Engineer: The target is an acylphosphatase from the Patescibacteria group: MSEKQSELHCIVTGRVQGVAYRNFVQAIAVDLSIKGFVANLPDGSVEVLAQGEYGVLKVFKNHLQKGPTEARVGTIYEEWREPSKEFERFTIL

The starting nanobody, numbered sequentially, is: DVQLQASGGGSVQAGGSLRLSCVASQNISSINSLGWYRQVPGSQRERVALIYRGYIFYAGSVEGRFTISRDNAKNSIYLQMNNLKPEDSAVYYCRAARGTSYWGQGTQVTVSS

Modelled complex:
């Protein structure tokens, strides 16, 4: 019954902490019914793990690159995986 | 809060058509995400169709048979369901989302062979 799911793992660099980036990501994830998490990392980057249909995740990734007004998003390191753990929601960690 | 009222469900024979409607309590022109989901007892609610900004997505199982649309003037979202199959039987829910999800009441679709 379920459609095939993909997993997108991103490390987002740039000025992305303290600029409401995690809230921005969660709102987009809710709109797109994406599950997973977003978290600040100690080095100043943001980690995003997202599960959903591949086409939807591609749209989600474009939003990660744009970010909210106060952010300056640099390079996004991305990795596509098969999901190994199921998430029930999209959480800010 | 956005309140949503879904209607148009019913019983049809396989191969038949139904059109679901969902009327929103507020202006939907600024809502980012409008969609239809379905659920059978004991399963998770699954996405059937989604309008997200300028994108439209369908579940593979309904692509080519179902069409989602919106009418901003009537604050309404529709799901045209053609060539219905018994496996399409479910409670159908409309959804609106703008950072937060709002769900309609379900409408039952039953497709008999």
């Amino acid at each position: 019954m379920s459609e095939k799911q993909s997993e997108l793992h991103c490390i987002v660099t740039g000025r992305v902490q303290g600029v409401a980036y995690r809230n921005f990501v969660q709102a987009i994830a809710v709109d797109l019914s994406i599950k997973g998490f977003v978290a600040n990392l100690p080095d100043g980057s943001v980690e995003v793990l997202a599960q959903g249909e591949y086409g939807v995740l591609k749209v989600f990734k474009n939003h990660l690159q744009k970010g909210p007004t106060e952010a300056r998003v640099g390079t996004i390191y991305e990795e596509w995986r098969e999901p190994s753990k199921e998430f029930e929601r999209f959480t800010i960690l | 809060d956005v309140q949503l009222q879904a209607s148009g469900g019913g019983s049809v024979q396989a191969g038949g058509s139904l059109r679901l409607s969902c009327v929103a309590s507020q202006n939907i022109s600024s809502i980012n995400s409008l969609g239809w989901y379905r659920q059978v007892p004991g399963s998770q609610r699954e996405r059937v169709a989604l309008i997200y900004r300028g994108y439209i997505f369908y579940a593979g199982s309904v692509e080519g048979r179902f069409t989602i649309s919106r009418d901003n003037a009537k604050n309404s979202i529709y799901l045209q369901m053609n060539n219905l199959k018994p496996e399409d039987s479910a409670v159908y829910y409309c959804r609106a989302a703008r950072g937060t999800s709002y769900w309609g009441q379900g409408t039952q679709v039953t497709v008999s062979s």

Analyst: Every structure and binding effect here is computed, not measured.

Engineer: With Ser33 to Phe in CDR1 and Tyr55 to Trp in CDR2, would the binder hold on more firmly?

Analyst: No, far less firmly, by prediction. Ser33 hydrogen-bonded to target Asp31's backbone, and Tyr55 lay against target Val59. Larger rings may crowd these sites, but no reliable pose emerges.

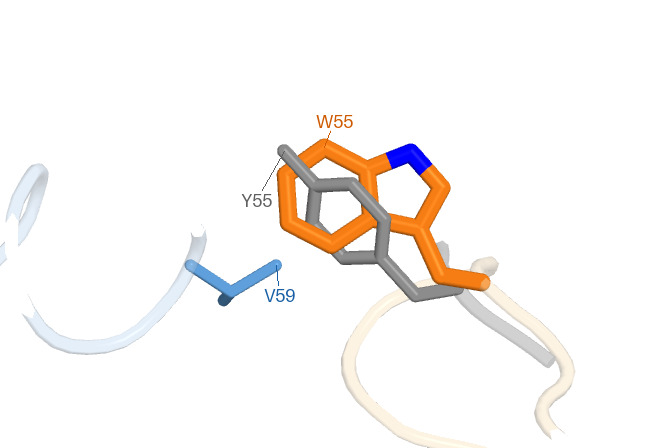
Tyr55 to Trp, overlaid on the parent pose near target Val59, with the old side chain gray, the new orange and target residues blue. Here and below, any dashes link polar atoms that lie close in one sampled model; the description keeps to bonds found in a majority of the models.

Engineer: Does Tyr52 to Phe, in CDR2, bind less or more avidly?

Analyst: More avidly, the prediction says. The ring loses its hydrogen bond to target His63, keeps touching Asp31, Leu32, Val59 and His63, and adds Ile28. Binder Arg53 now bonds to His63, and Leu50 meets target Leu32. This largely greasy helical patch probably prefers a ring without a hydroxyl. This becomes the parent sequence.

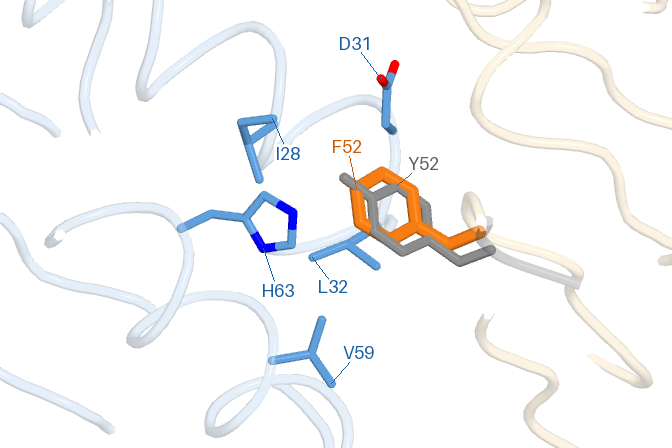
Tyr52 to Phe among target Ile28, Asp31, Leu32, Val59 and His63.

Engineer: Do Asn32 to Thr, Ser33 to Gln, Phe52 to Ile and, in CDR3, Arg95 to Val reduce affinity?

Analyst: Yes, predicted affinity falls sharply, with no dependable pose. Asn32, Ser33 and Arg95 all hydrogen-bonded to target Asp31, so disturbing them along with the ring may remove too much.

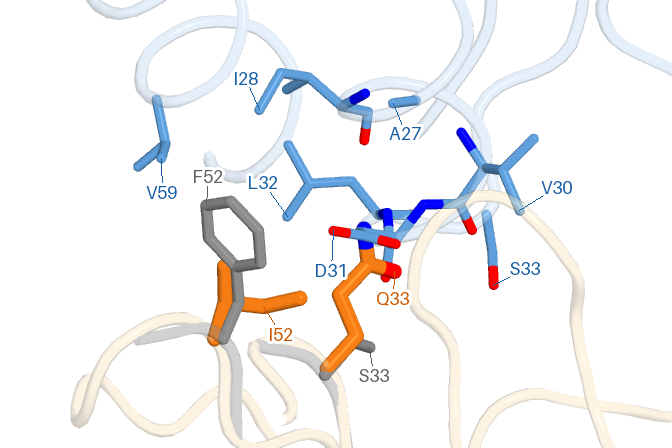
Phe52 to Ile and Ser33 to Gln, overlaid on the parent pose near target Ile28, Asp31 and Leu32.

Engineer: Do Ser33 to Ala and, in CDR3, Thr100 to Ile make a weaker binder?

Analyst: A stronger one, in fact, as modelled. Ala33 rests against target Asp31 without serine's hydrogen bond, while residue 100 still only grazes target Val30. The contacts don't explain the gain. Both replacements carry forward.

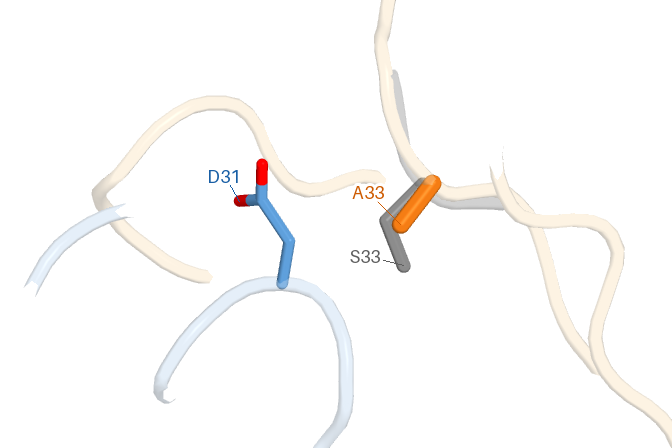
Ser33 to Ala beside target Asp31.

Engineer: Would Phe52 to Leu, with Ala97 to Ile, Gly99 to Thr and Ile100 to Met in CDR3, tighten the grip?

Analyst: No, the predicted grip is much looser, and the placement uncertain. Leucine lacks the ring's broad face, and branched residues might crowd the loop where Gly99's backbone bonded to target Asp31.

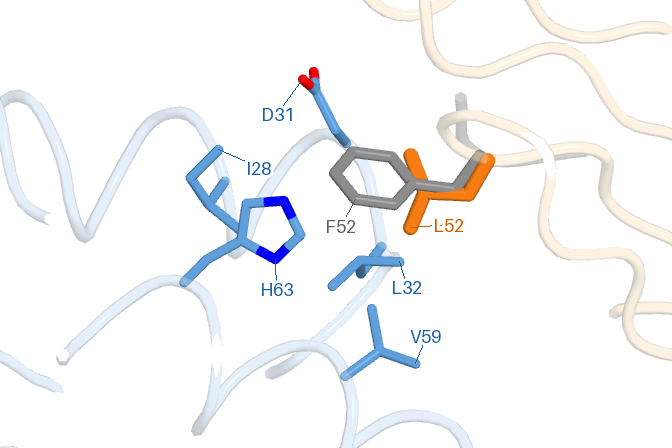
Phe52 to Leu, overlaid on the parent pose near target Ile28, Leu32 and Val59.

Engineer: Is binding less or more avid with Phe52 to Ser and Arg53 to Tyr?

Analyst: Less avid, as computed. Ser52 merely brushes target Asp31 and Leu32. Tyr53 trades arginine's His63 bond for one to Asp31 and covers much of the vacated patch, though not Val59. Binder Leu50 also leaves target Leu32. The neighboring ring seems an incomplete substitute.

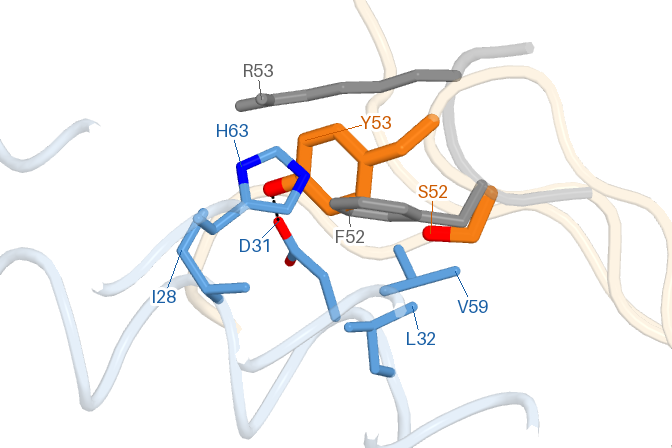
Phe52 to Ser and Arg53 to Tyr near target Ile28, Asp31, Leu32 and His63.

Engineer: Do Ser30 to Arg and Ile31 to Phe in CDR1, with Ala97 to Ser and Ser101 to Ala in CDR3, reduce affinity?

Analyst: No, they raise predicted affinity. Ser97 hydrogen-bonds to target Asp31, which alanine hardly reached, and framework Ser61 gains bonds to target Glu3. Arg95 loses its bonds to target Asp31 and Ser33. Binder positions 30 and 31 make no lasting contact, and 101 still skims target Val30. Credit can't be assigned, and all four join the parent sequence.

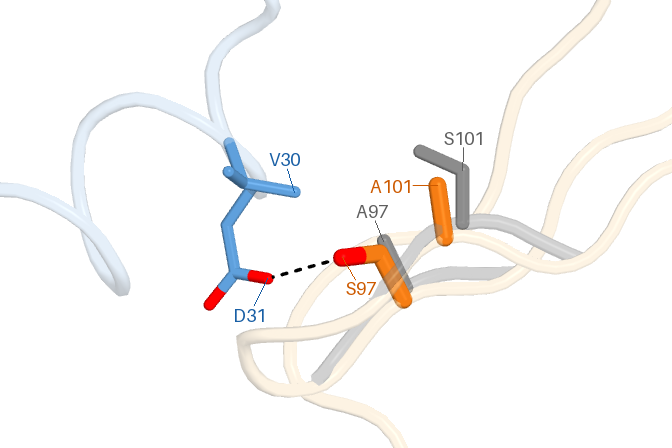
Ala97 to Ser and Ser101 to Ala near target Val30 and Asp31.

Engineer: Do the binder's Ile28 to Val, in CDR1, and Ser97 to Ala weaken it?

Analyst: Not weaker, just about equivalent in prediction. Binder position 28 stays off the interface. Ala97 loses the Asp31 bond, but Arg95 regains its bonds to target Asp31 and Ser33, perhaps compensating. The parent sequence stays.

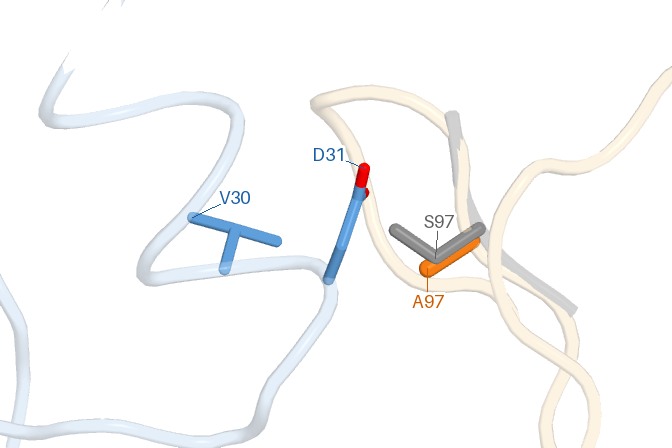
Ser97 to Ala near target Val30 and Asp31.

Engineer: With Phe57 to Met in CDR2 and Gly99 to Lys, would it hold more firmly?

Analyst: No, less firmly, as modelled. Met57 keeps target Val56 but loses Val59. Lys99 retains the backbone bond to Asp31 and reaches target Ala27, while binder Arg98 loses its backbone bond to Asp31. Arg95 recovers bonds, but a flexible chain may cover the valines less well than a ring.

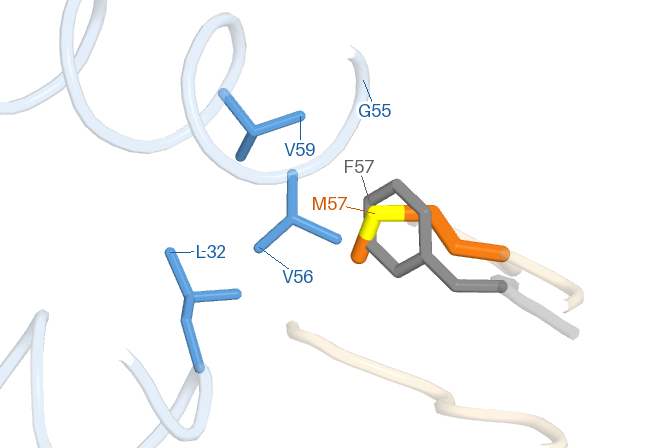
Phe57 to Met near target Val56 and Val59.

Engineer: Do Tyr55 to Leu and Phe57 to Glu give less or more avid binding?

Analyst: Less avid, by prediction. Both rings touched target Val59; Leu55 now scarcely reaches it, and Glu57 touches only Val56. Lost coverage and a charge beside nonpolar residues are plausible causes.

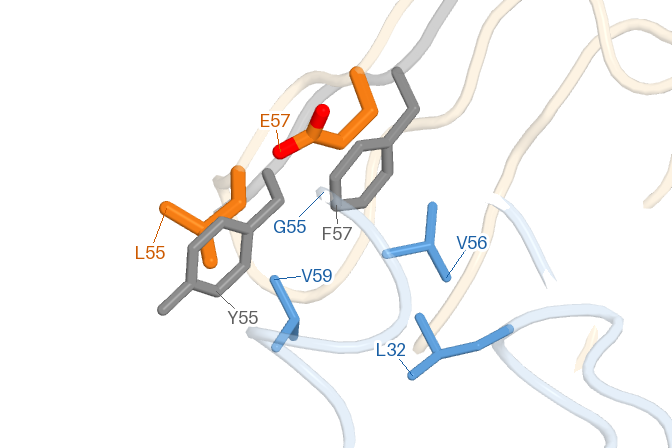
Phe57 to Glu and Tyr55 to Leu near target Val56 and Val59.

Engineer: Do Leu50 to Ile, Phe52 to Pro, Arg53 to His and Ala59 to Pro, all in CDR2, reduce affinity?

Analyst: Yes, computed affinity drops steeply, leaving no trustworthy pose. The originals contacted target Leu32, His63 and Glu3, among others. Besides removing the aromatic ring, the prolines could distort this segment's backbone.

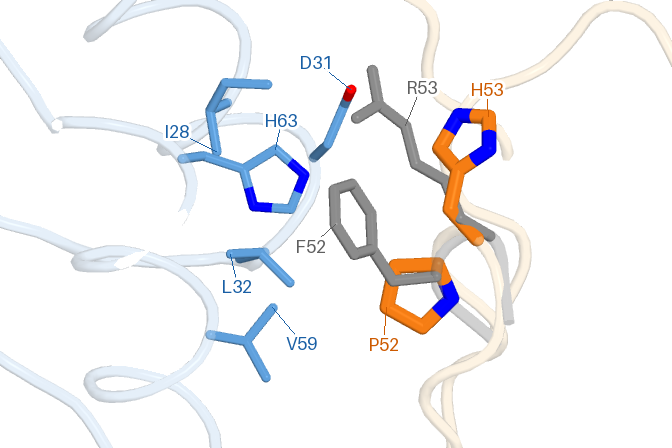
Phe52 to Pro and Arg53 to His, overlaid on the parent pose near target Leu32 and His63.

Engineer: Do Asn32 to Tyr, Ala33 to Thr, Phe52 to Tyr and CDR3's Arg98 to Gln make it weaker?

Analyst: Yes, much weaker in prediction, with no settled pose. All four originals contacted target Asp31. The starting design bound in the model with Tyr52, so I suspect the others contribute, perhaps through bulk at 32 and 33.

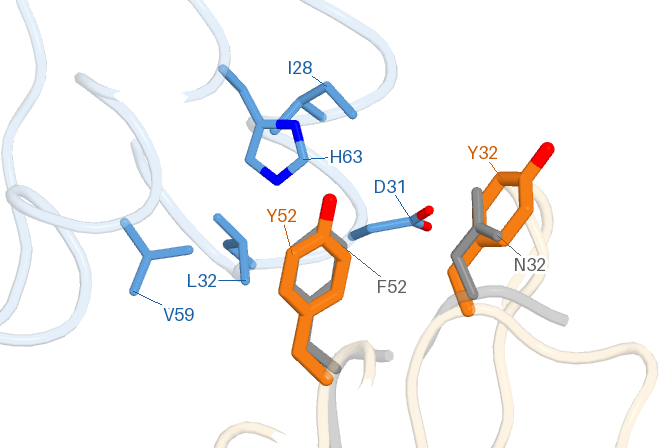
Phe52 to Tyr and Asn32 to Tyr near target Ile28, Asp31 and Leu32.

Engineer: Would Arg53 to Glu with Ser97 to Ala hold more firmly?

Analyst: No, the expected hold is about as before. The binder's Glu53 still hydrogen-bonds to target His63, suggesting that charge matters little there. Ala97 again loses its Asp31 bond as Arg95 regains its own. Neither replacement is kept.

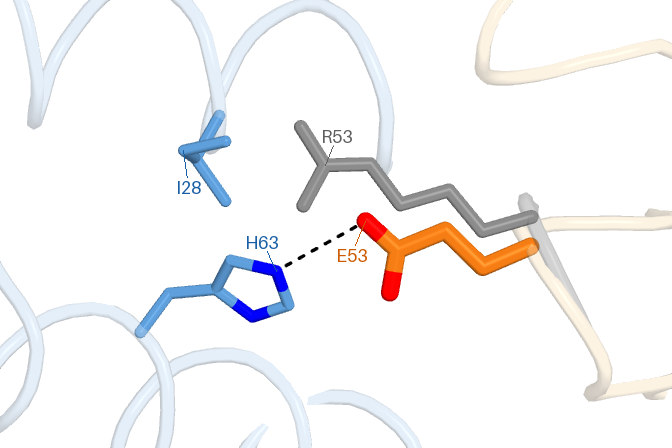
Arg53 to Glu near target Ile28 and His63.

Engineer: Is it less or more avid with Phe52 to Ser, Phe57 to Trp, Ala59 to Lys and Ser97 to Lys?

Analyst: Less avid, as predicted, and the pose shifts. Lys59 and Lys97 form salt bridges with target Glu3 and Asp31. However, Ser52 offers only a His63 hydrogen bond, Trp57 leaves target Val59 for Glu53 and Gly55, and framework Tyr37 and Gly60 lose hydrogen bonds. The charge pairs apparently cannot offset those losses.

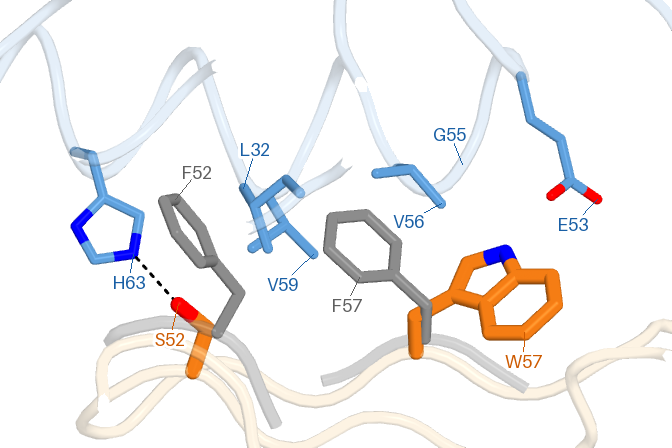
Phe57 to Trp and Phe52 to Ser near target Val56, Val59 and His63, with the parent overlaid on the new pose.

Engineer: Do Phe52 to Asn, Tyr55 to Phe, Ser97 to Gln and Gly99 to Tyr reduce affinity?

Analyst: Yes, greatly, by prediction, and no convincing pose remains. Polar asparagine probably suits Phe52's greasy patch poorly, but the Val59 contact at 55 and the Asp31 bonds at 97 and 99 may also suffer.

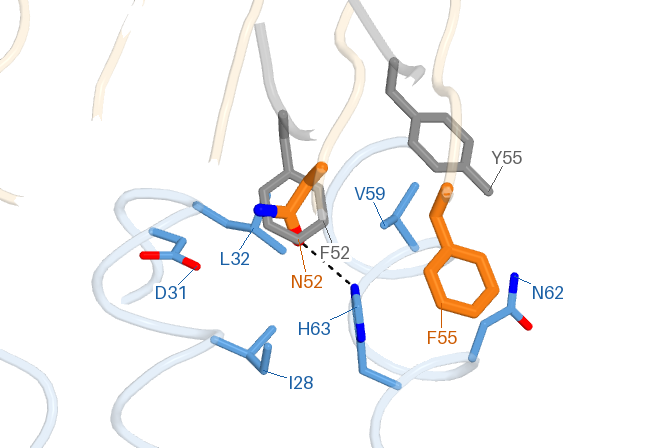
Phe52 to Asn and Tyr55 to Phe near target Leu32, Val59 and His63.

Engineer: Do Ala33 to Ser and Ser97 to Ala make a weaker binder?

Analyst: No, a roughly equivalent one, as computed. Binder Ser33 restores a bond to target Asp31's backbone while Ala97 gives up its bond to that residue, possibly an even exchange. The parent sequence stands.

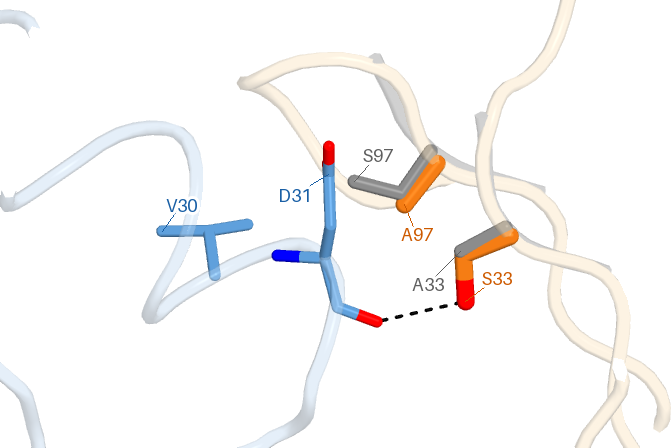
Ser97 to Ala and Ala33 to Ser near target Val30 and Asp31.

Engineer: Which design is best overall?

Analyst: The mutant carrying Arg30, Phe31, Ala33, Phe52, Ser97, Ile100 and Ala101. It is predicted to bind far better than the start, with a confidently modelled interface: DVQLQASGGGSVQAGGSLRLSCVASQNISRFNALGWYRQVPGSQRERVALIFRGYIFYAGSVEGRFTISRDNAKNSIYLQMNNLKPEDSAVYYCRASRGIAYWGQGTQVTVSS

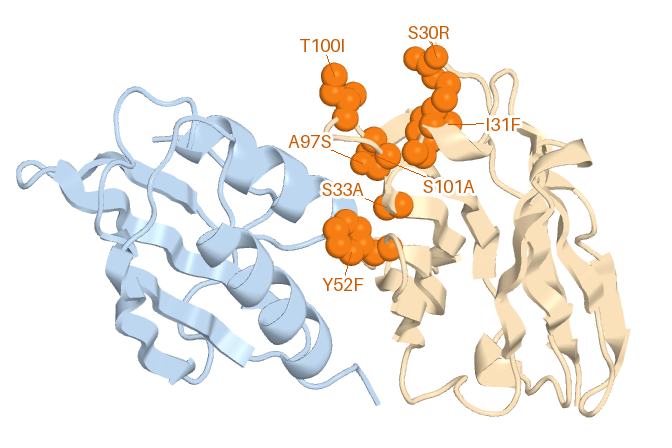
The final complex, target pale blue and binder pale orange, with side chains changed from the start as orange spheres.

Engineer: What does this target want from a binder?

Analyst: The predictions favor aromatic cover for its helical patch. Binder Phe52, the only replacement tested alone, spans target Ile28, Leu32, Val59 and His63. Tyr55 and Phe57 extend that cover over Val59 and Val56, Leu50 meets Leu32, and binder position 53 supplies a polar partner for His63.

They also favor hydrogen bonds around target Asp31, from Asn32, Ser97 and the backbone of Arg98 and Gly99, with Arg95 bonding to target Val30's backbone. Small residues suit binder positions 33 and 97, where alanine and serine are both tolerated. In the framework, Tyr37 bonds to target Ser33, Arg47 pairs with target Glu53, and Gly60 and Ser61 hold target Glu3.

The predictions disfavor losing the rings at 52 or 57, adding bulk at 32 or 33, and putting prolines in CDR2, although each of those warnings comes from mutants with several replacements.